Biochemist: The target is the HMA domain-containing protein from Thermosphaera aggregans.

Target sequence: MLIGLSFKLLKLKVRSKGCASCTLTAVRHLLKIPGVKGVRAVGDYLIVVMDPSVDHNRVLNNEELNLYYRVVHWEVVEEAPHGFKLSNG

Starting minibinder: SIEEIVEELKSRGMPDEVIEIIVMIYNVLLEEGLLSKIEELEFYWNGSEEMKKLLEEAFKILKKHIAQ

Backbone model:
């Protein structure tokens, strides 16, 4: 077993519930979850950077996230340092 | 290429933690076909201010290489 990753990602594909400009509010509440370190918004995705020990369900069940967005798809992304997806198929 | 980005980050003395985050995010963008949306990329960080500044610089480098 290699030393574990410093972080893991939770990839969230979301649909706005009618407030397209509410991303910052939702992001600020996600950042209050213990172990969540950063959030990246791009297109209709929110990419959550968190400690590997964080239960991703704490993010998925966050009241404020669900107030503003419907999560239509999610995936946890875990990569070991030796598993970087660099230029290979 | 991500290899060029990693080499530049290392040459700038970026911590492995920063490089790890950049590589992971690049891979997500690549897999989801979102590289063309890099200019829409907003990143929020609640860790130390030092780490925040390093990540901001690293994302500038990432954006530059993707735009090339």

Structural biologist: Every structure and outcome here is a prediction, with no measured affinity behind it.

Biochemist: What do the binder mutations L34I and E42F do in the first round?

Structural biologist: They are predicted to be neutral, so the starting design stays. Isoleucine 34, in helix 3, rests against target V42 and Y45 just as leucine does. Position 42, in the binder's strand, only grazes target V39, R40 and A41 with either side chain.

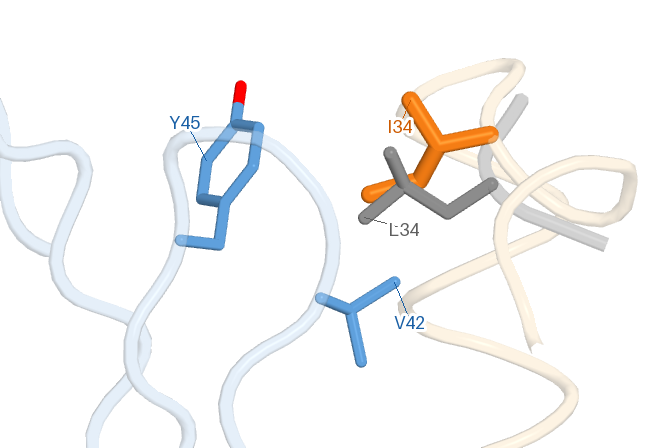
L34I beside target V42 and Y45, with the old side chain gray, the new one orange and target residues blue. Here and below, any dashes link polar atoms that lie close in one sampled model; only those that persist from model to model count as bonds in the text.

Biochemist: What about I2V with K37L?

Structural biologist: This pair outperforms the start in silico and is carried forward. In helix 1, valine 2 meets target F84, whereas isoleucine has no steady partner. In helix 3, lysine 37 only skims target V42 and G43, while leucine settles against V42. Both add nonpolar contact, so either could be responsible.

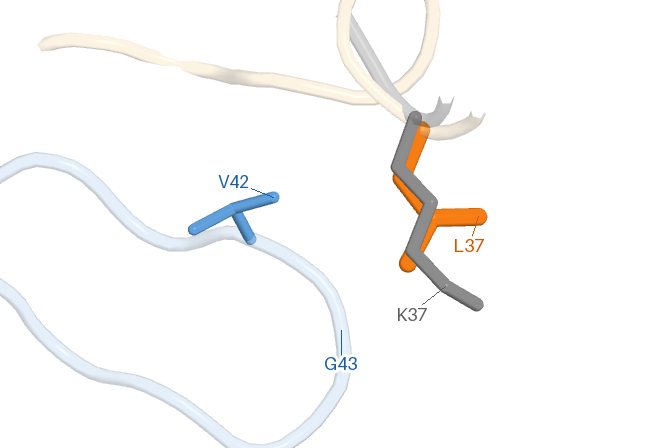
K37L with target V42 and G43.

Biochemist: And adding L41A and N46Y?

Structural biologist: The calculation is indifferent, and neither is kept. Alanine at loop position 41 still touches target R40 and V42. Tyrosine 46 keeps the main-chain pairing with target K37, but gives up asparagine's packing there and its hydrogen bond to the backbone of target L31. Elsewhere, binder I25 gains target R40 while binder L37 loses V42.

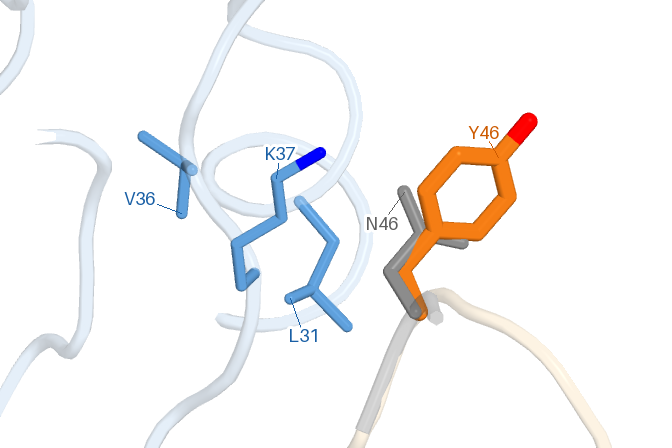
N46Y with target L31, V36 and K37.

Biochemist: How do L41S and E42G fare?

Structural biologist: They are favored by the calculation, giving a new best design so far. Leucine 41 simply leans on target R40, whereas serine's hydroxyl hydrogen-bonds to it, and contact with target V42 survives. Glycine 42 preserves the backbone hydrogen bond to target A41. Binder I25 again gains R40, and binder L37 loses V42. A polar partner plausibly suits the arginine, though the glycine may contribute too.

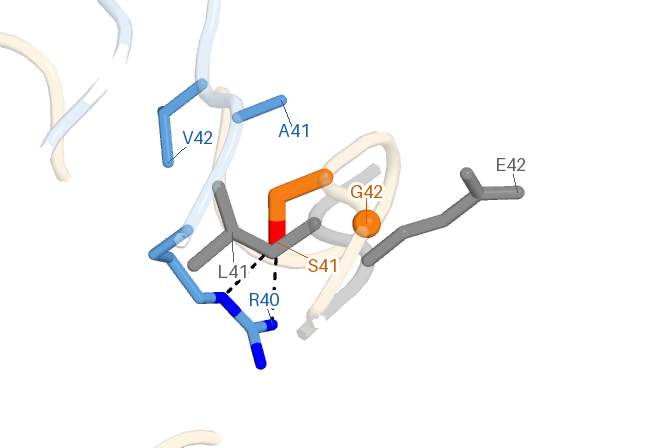
L41S and E42G with target R40, A41 and V42.

Biochemist: What happens with L37Y, I38L and F43E?

Structural biologist: The trio underperforms in silico and is dropped. In the strand, phenylalanine 43 covers target V39 and R40; glutamate trades that for a salt bridge to R40. Tyrosine 37 reaches target G43 and leucine 38 stays peripheral, while binder I25 and L34 lose target R40 and V42, respectively. The lost packing may outweigh the new polar contacts.

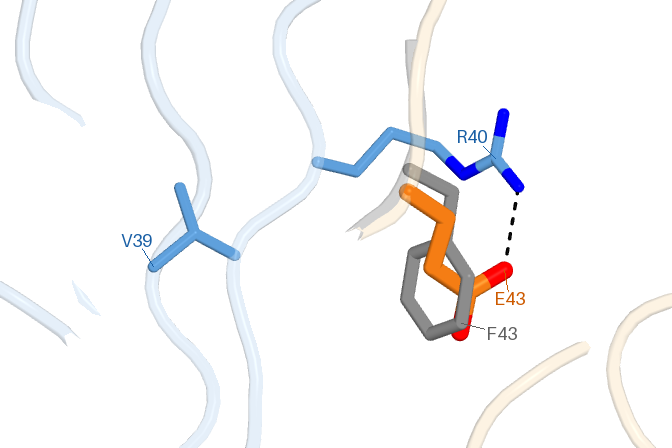
F43E with target V39 and R40.

Biochemist: And I19E, I38V and S41G?

Structural biologist: They are predicted to be strongly deleterious. The variant cannot be placed reliably on the target, so its contacts are unknown. In the best design so far, I19 lies against target F84 and L86, S41 hydrogen-bonds to target R40, and I38 hardly participates. Putting a charge by that nonpolar patch and removing the hydroxyl are both plausible costs.

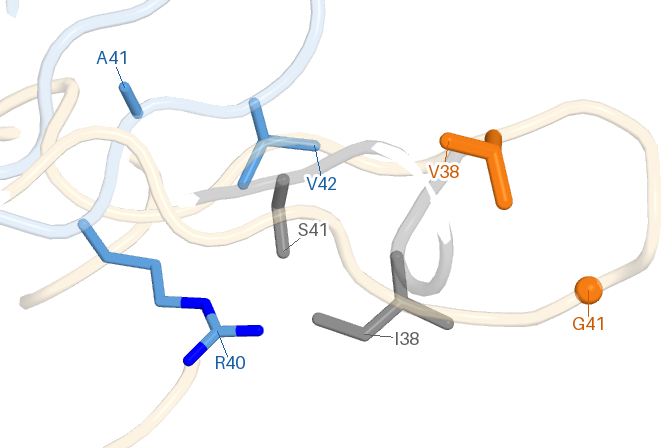
S41G and I38V, laid onto the earlier design's pose, with target R40, A41 and V42.

Biochemist: What does a round of E32R, I38M and F59W give?

Structural biologist: The calculation disfavors it. Glutamate 32, in helix 2, forms a salt bridge with target K11 and a hydrogen bond with target Y45. Arginine loses both and puts a positive charge beside K11, which its new bridge to target E75 may not repay. Methionine 38 finds no steady partner, and tryptophan 59 sits against target R40 as phenylalanine does.

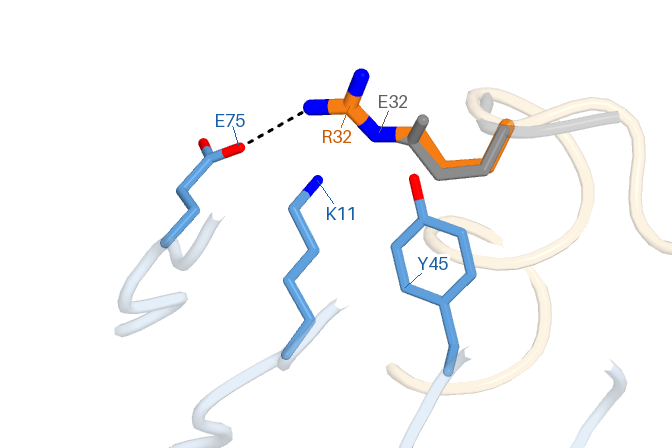
E32R with target K11, Y45 and E75.

Biochemist: How about I19N with E32M?

Structural biologist: That also underperforms in silico. Methionine 32 touches target K11 and Y45 but cannot reproduce glutamate's polar bonds, and neighbouring binder E31 loses its own bridge to K11. Asparagine 19 lets go of target F84 and L86. Either the lost charge pairing or the lost nonpolar contact could explain it.

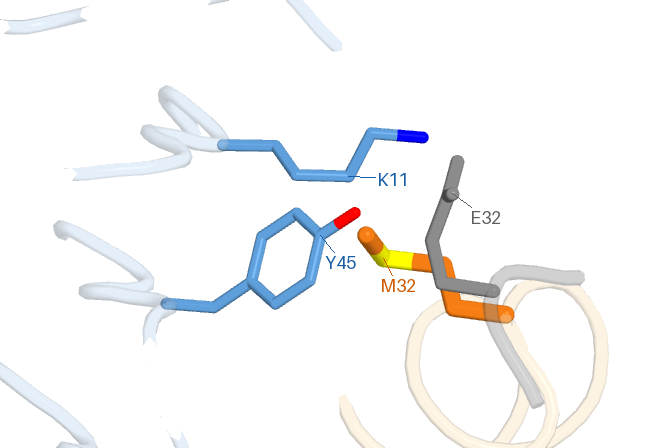
E32M with target K11 and Y45.

Biochemist: What comes of E31W and L34I?

Structural biologist: No real change is predicted, so neither is adopted. Tryptophan 31 only brushes target K11, giving up a salt bridge, while isoleucine 34 retains target V42 and Y45, and binder V2 gains target P81. The bridge from position 31 seems dispensable, perhaps because binder E32 remains.

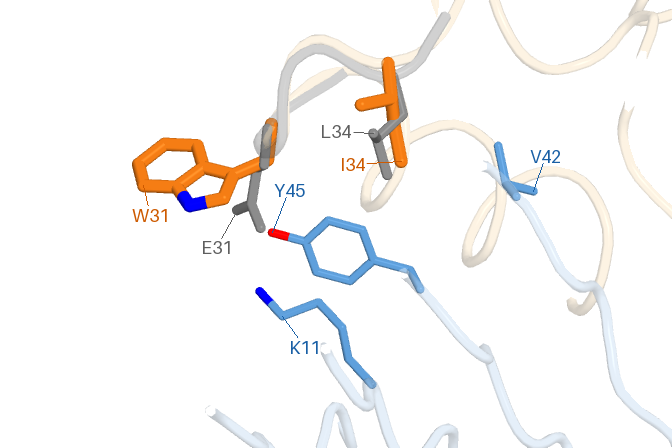
L34I and E31W with target K11, V42 and Y45.

Biochemist: And F43D with Y44F, in the strand?

Structural biologist: The pair is predicted to be deleterious. Phenylalanine 44 keeps the backbone bond to target V39 and the contacts with target L24 and V27, adding L31. Aspartate 43 forms a salt bridge with target R40 but leaves V39, and binder I25 loses R40. The resemblance to F43E suggests that an acid replaces this ring poorly, though neither mutation appears alone.

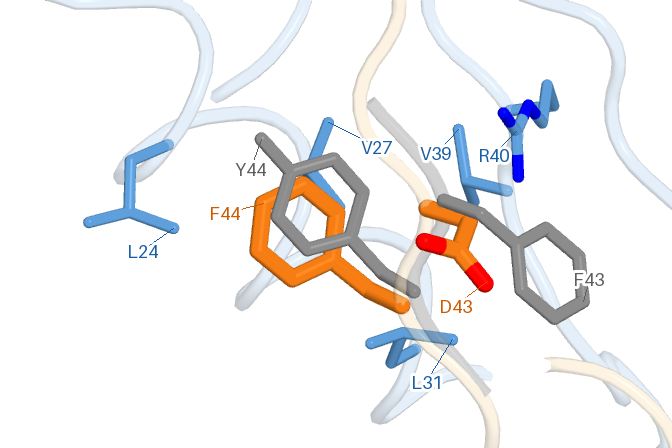
Y44F and F43D with target L24, V27, L31, V39 and R40.

Biochemist: What about E31L, E32L and G47L?

Structural biologist: They are heavily disfavored by the calculation, and no trustworthy model of the complex emerges. Both glutamates that pair with target K11 are gone, which may leave that lysine without a countercharge. Binder G47 sits at the fringe of target K37, and leucine might strain its loop, but that is conjecture.

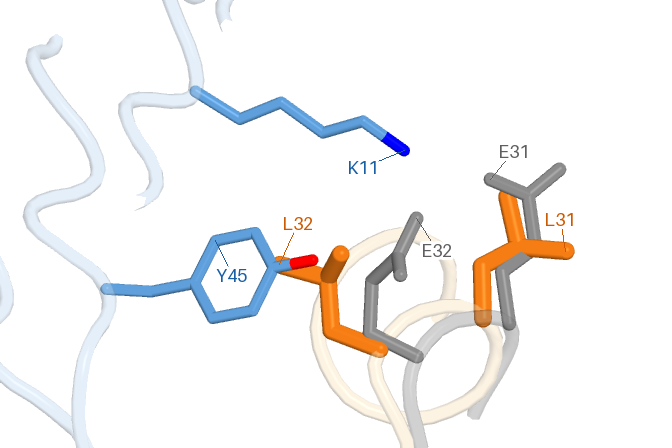
E32L and E31L, laid onto the earlier design's pose, with target K11 and Y45.

Biochemist: How do I19L and L29I compare with the best design so far?

Structural biologist: They come out about level in silico and are not kept. Both helix 2 contacts loosen: leucine 19 only grazes target F84 and L86, and isoleucine 29 exchanges firm contact with target V42 for a light touch on V42 and I47. Similar nonpolar side chains appear tolerated here.

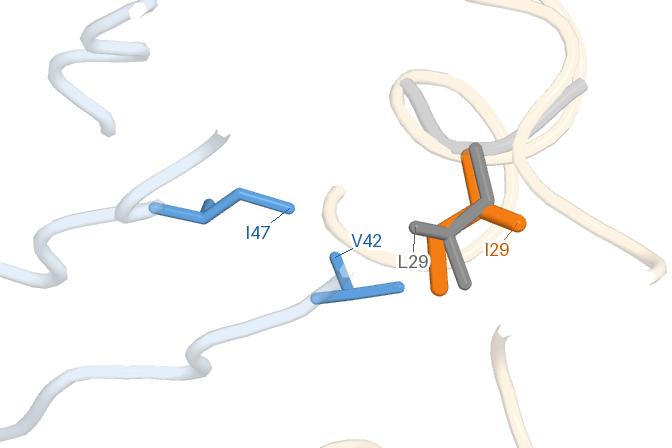
L29I with target V42 and I47.

Biochemist: And M24K, E32Y and Y44T?

Structural biologist: That variant underperforms by a wide margin in silico. Methionine 24 nestles among target L5, L9 and V77; lysine keeps L9, reaches A80 and hydrogen-bonds to the F7 backbone, but brings charge into a greasy patch. Tyrosine 32 bonds to target E75 while sacrificing the K11 bridge and Y45 bond. Threonine 44 keeps its backbone pairing but loses target L24. Any of the three could contribute.

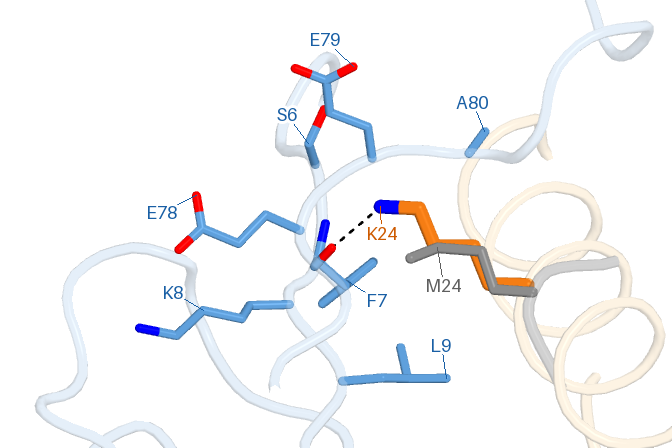
M24K with target residues including F7, L9 and A80.

Biochemist: What do I25M and L34F do?

Structural biologist: They are disfavored by the calculation, and the contacts don't say why. Methionine 25 meets target R40 and I47 just as isoleucine does, and phenylalanine 34 keeps target V42 and Y45 while adding G43.

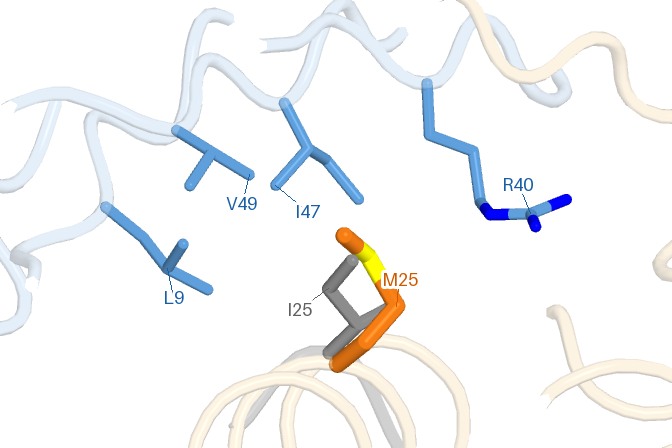
I25M with target L9, R40, I47 and V49.

Biochemist: What about E17R, L29I and F43R?

Structural biologist: A strongly deleterious effect is predicted. Arginine 43 loses target V39 and lies against target R40, where like charges may repel, and the hydrogen bond from binder S41 to R40 disappears. Isoleucine 29 slips off target V42, and binder V6 off target F84. Position 17 only skims target S6 and F7 with either charge.

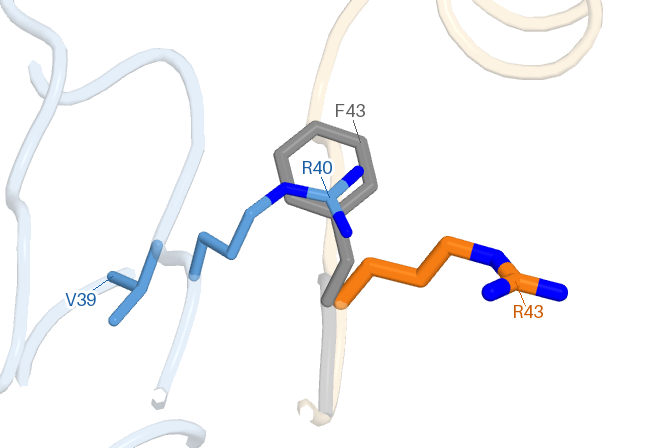
F43R with target V39 and R40.

Biochemist: And a round with E17D, I38L and K63L?

Structural biologist: It is predicted to be beneficial, and all three join the best design so far. Lysine 63, in helix 4, holds a positive charge near target R40; leucine removes it without making a steady contact. Aspartate 17 just brushes target F7, and leucine 38 does likewise with target R40 and V42. Relief of repulsion is a reasonable inference, though not isolated. Meanwhile, binder V2 gains target P81 and binder F43 loses target V39, so that particular contact seems inessential.

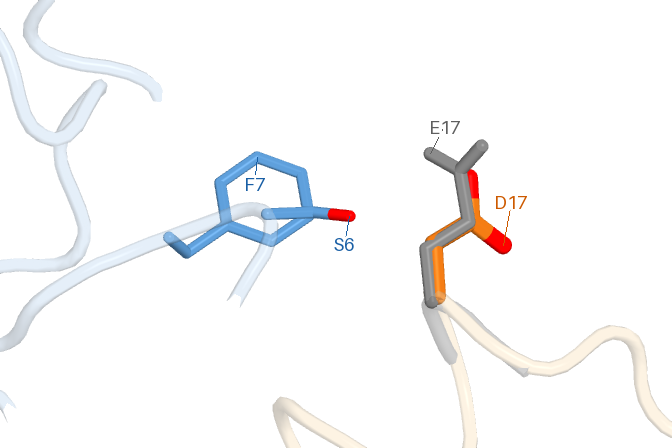
E17D with target S6 and F7.

Biochemist: From there, what do V2I and S41A give?

Structural biologist: They underperform in silico and are discarded. Restoring isoleucine 2 forfeits valine's contacts with target P81 and F84. Alanine 41 still touches target V42 but has no hydroxyl for R40. This fits the earlier gains involving valine and serine, without separating their shares.

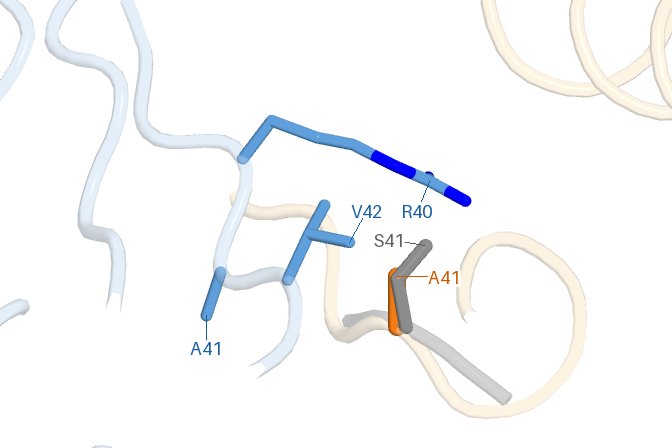
S41A with target R40, A41 and V42.

Biochemist: How do I25Y and V28F fare?

Structural biologist: The calculation strongly disfavors them. Tyrosine 25 retains target R40 and I47, adding V49 and a hydrogen bond to the I47 backbone. Phenylalanine 28 adds target Y45 to K11 and I47. However, binder V2 loses target P81, and binder E20 loses its bond to the backbone of target F7. The two rings may push helix 2 out of its preferred seat.

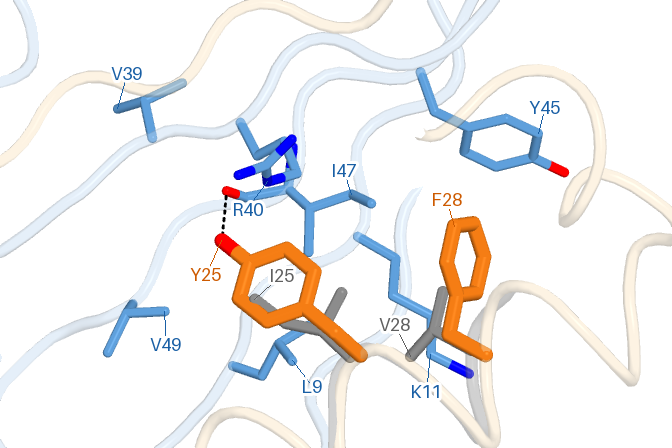
I25Y and V28F with target residues including K11, R40, Y45, I47 and V49.

Biochemist: And D16F, I19L and L29Y?

Structural biologist: They underperform severely in silico. Phenylalanine 16 engages target F84 and L86, where aspartate hardly reaches L86, and leucine 19 keeps F84. Tyrosine 29 retains target V42, adding I47 and a hydrogen bond to R40. Yet binder V2 and W45 lose target P81 and V49, respectively. Added bulk may disturb the fit, but the contacts don't readily explain so large a drop.

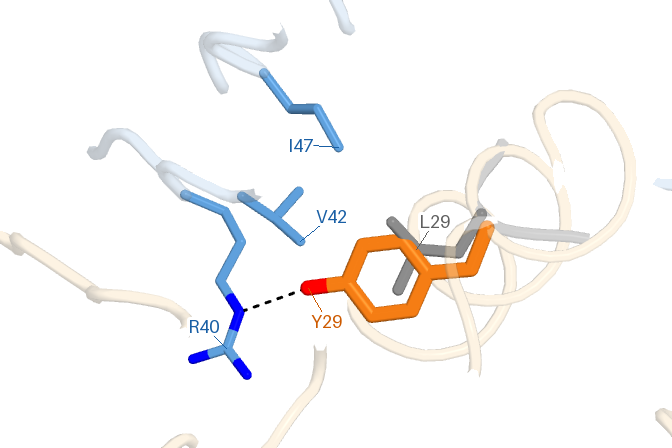
L29Y with target R40, V42 and I47.

Biochemist: Which design is best overall?

Structural biologist: The one carrying I2V, E17D, K37L, I38L, L41S, E42G and K63L. It far outperforms the start in silico, and its interface is predicted with confidence.

Final sequence: SVEEIVEELKSRGMPDDVIEIIVMIYNVLLEEGLLSLLEESGFYWNGSEEMKKLLEEAFKILLKHIAQ

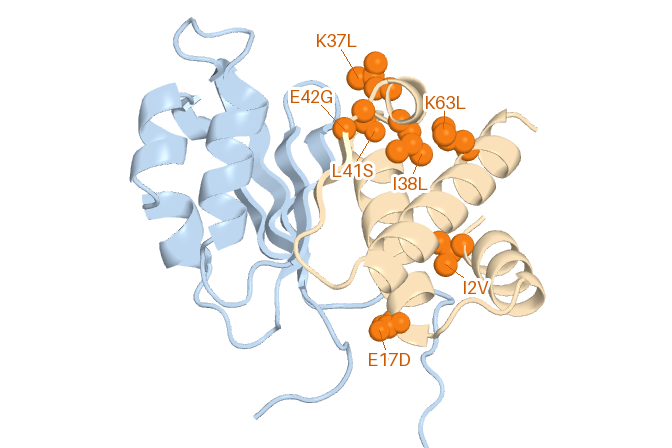
The whole final complex, with the target pale blue, the binder pale orange and side chains that differ from the start as orange spheres.

Biochemist: So what does this target want from a binder?

Structural biologist: The predictions favor an interface carried by helix 2 and the strand. On the helix, they favor aliphatic side chains of moderate size: M24 against target L5, L9 and V77, I25 and V28 against target I47, and L29 against target V42. Binder V2, I19 and V23 cover target F84. Glutamates supply the polar contacts, with binder E20 bonding to the backbone of target S6 and F7, and binder E32 to target K11 and Y45.

Along the strand and the following loop, binder G42, Y44 and N46 pair through their backbones with target A41, V39 and K37, while rings at binder positions 43 to 45 provide packing. Around target R40, the favored arrangement is a small hydrogen-bonding residue at binder position 41, phenylalanine at 43 and no nearby positive charge.

Since the mutations come in groups, the cautions are inferences: avoid charge at binder positions 24 and 43, polar residues at 19, loss of the acid at 32, and aromatic bulk at 25, 28 and 29, even where it adds contacts.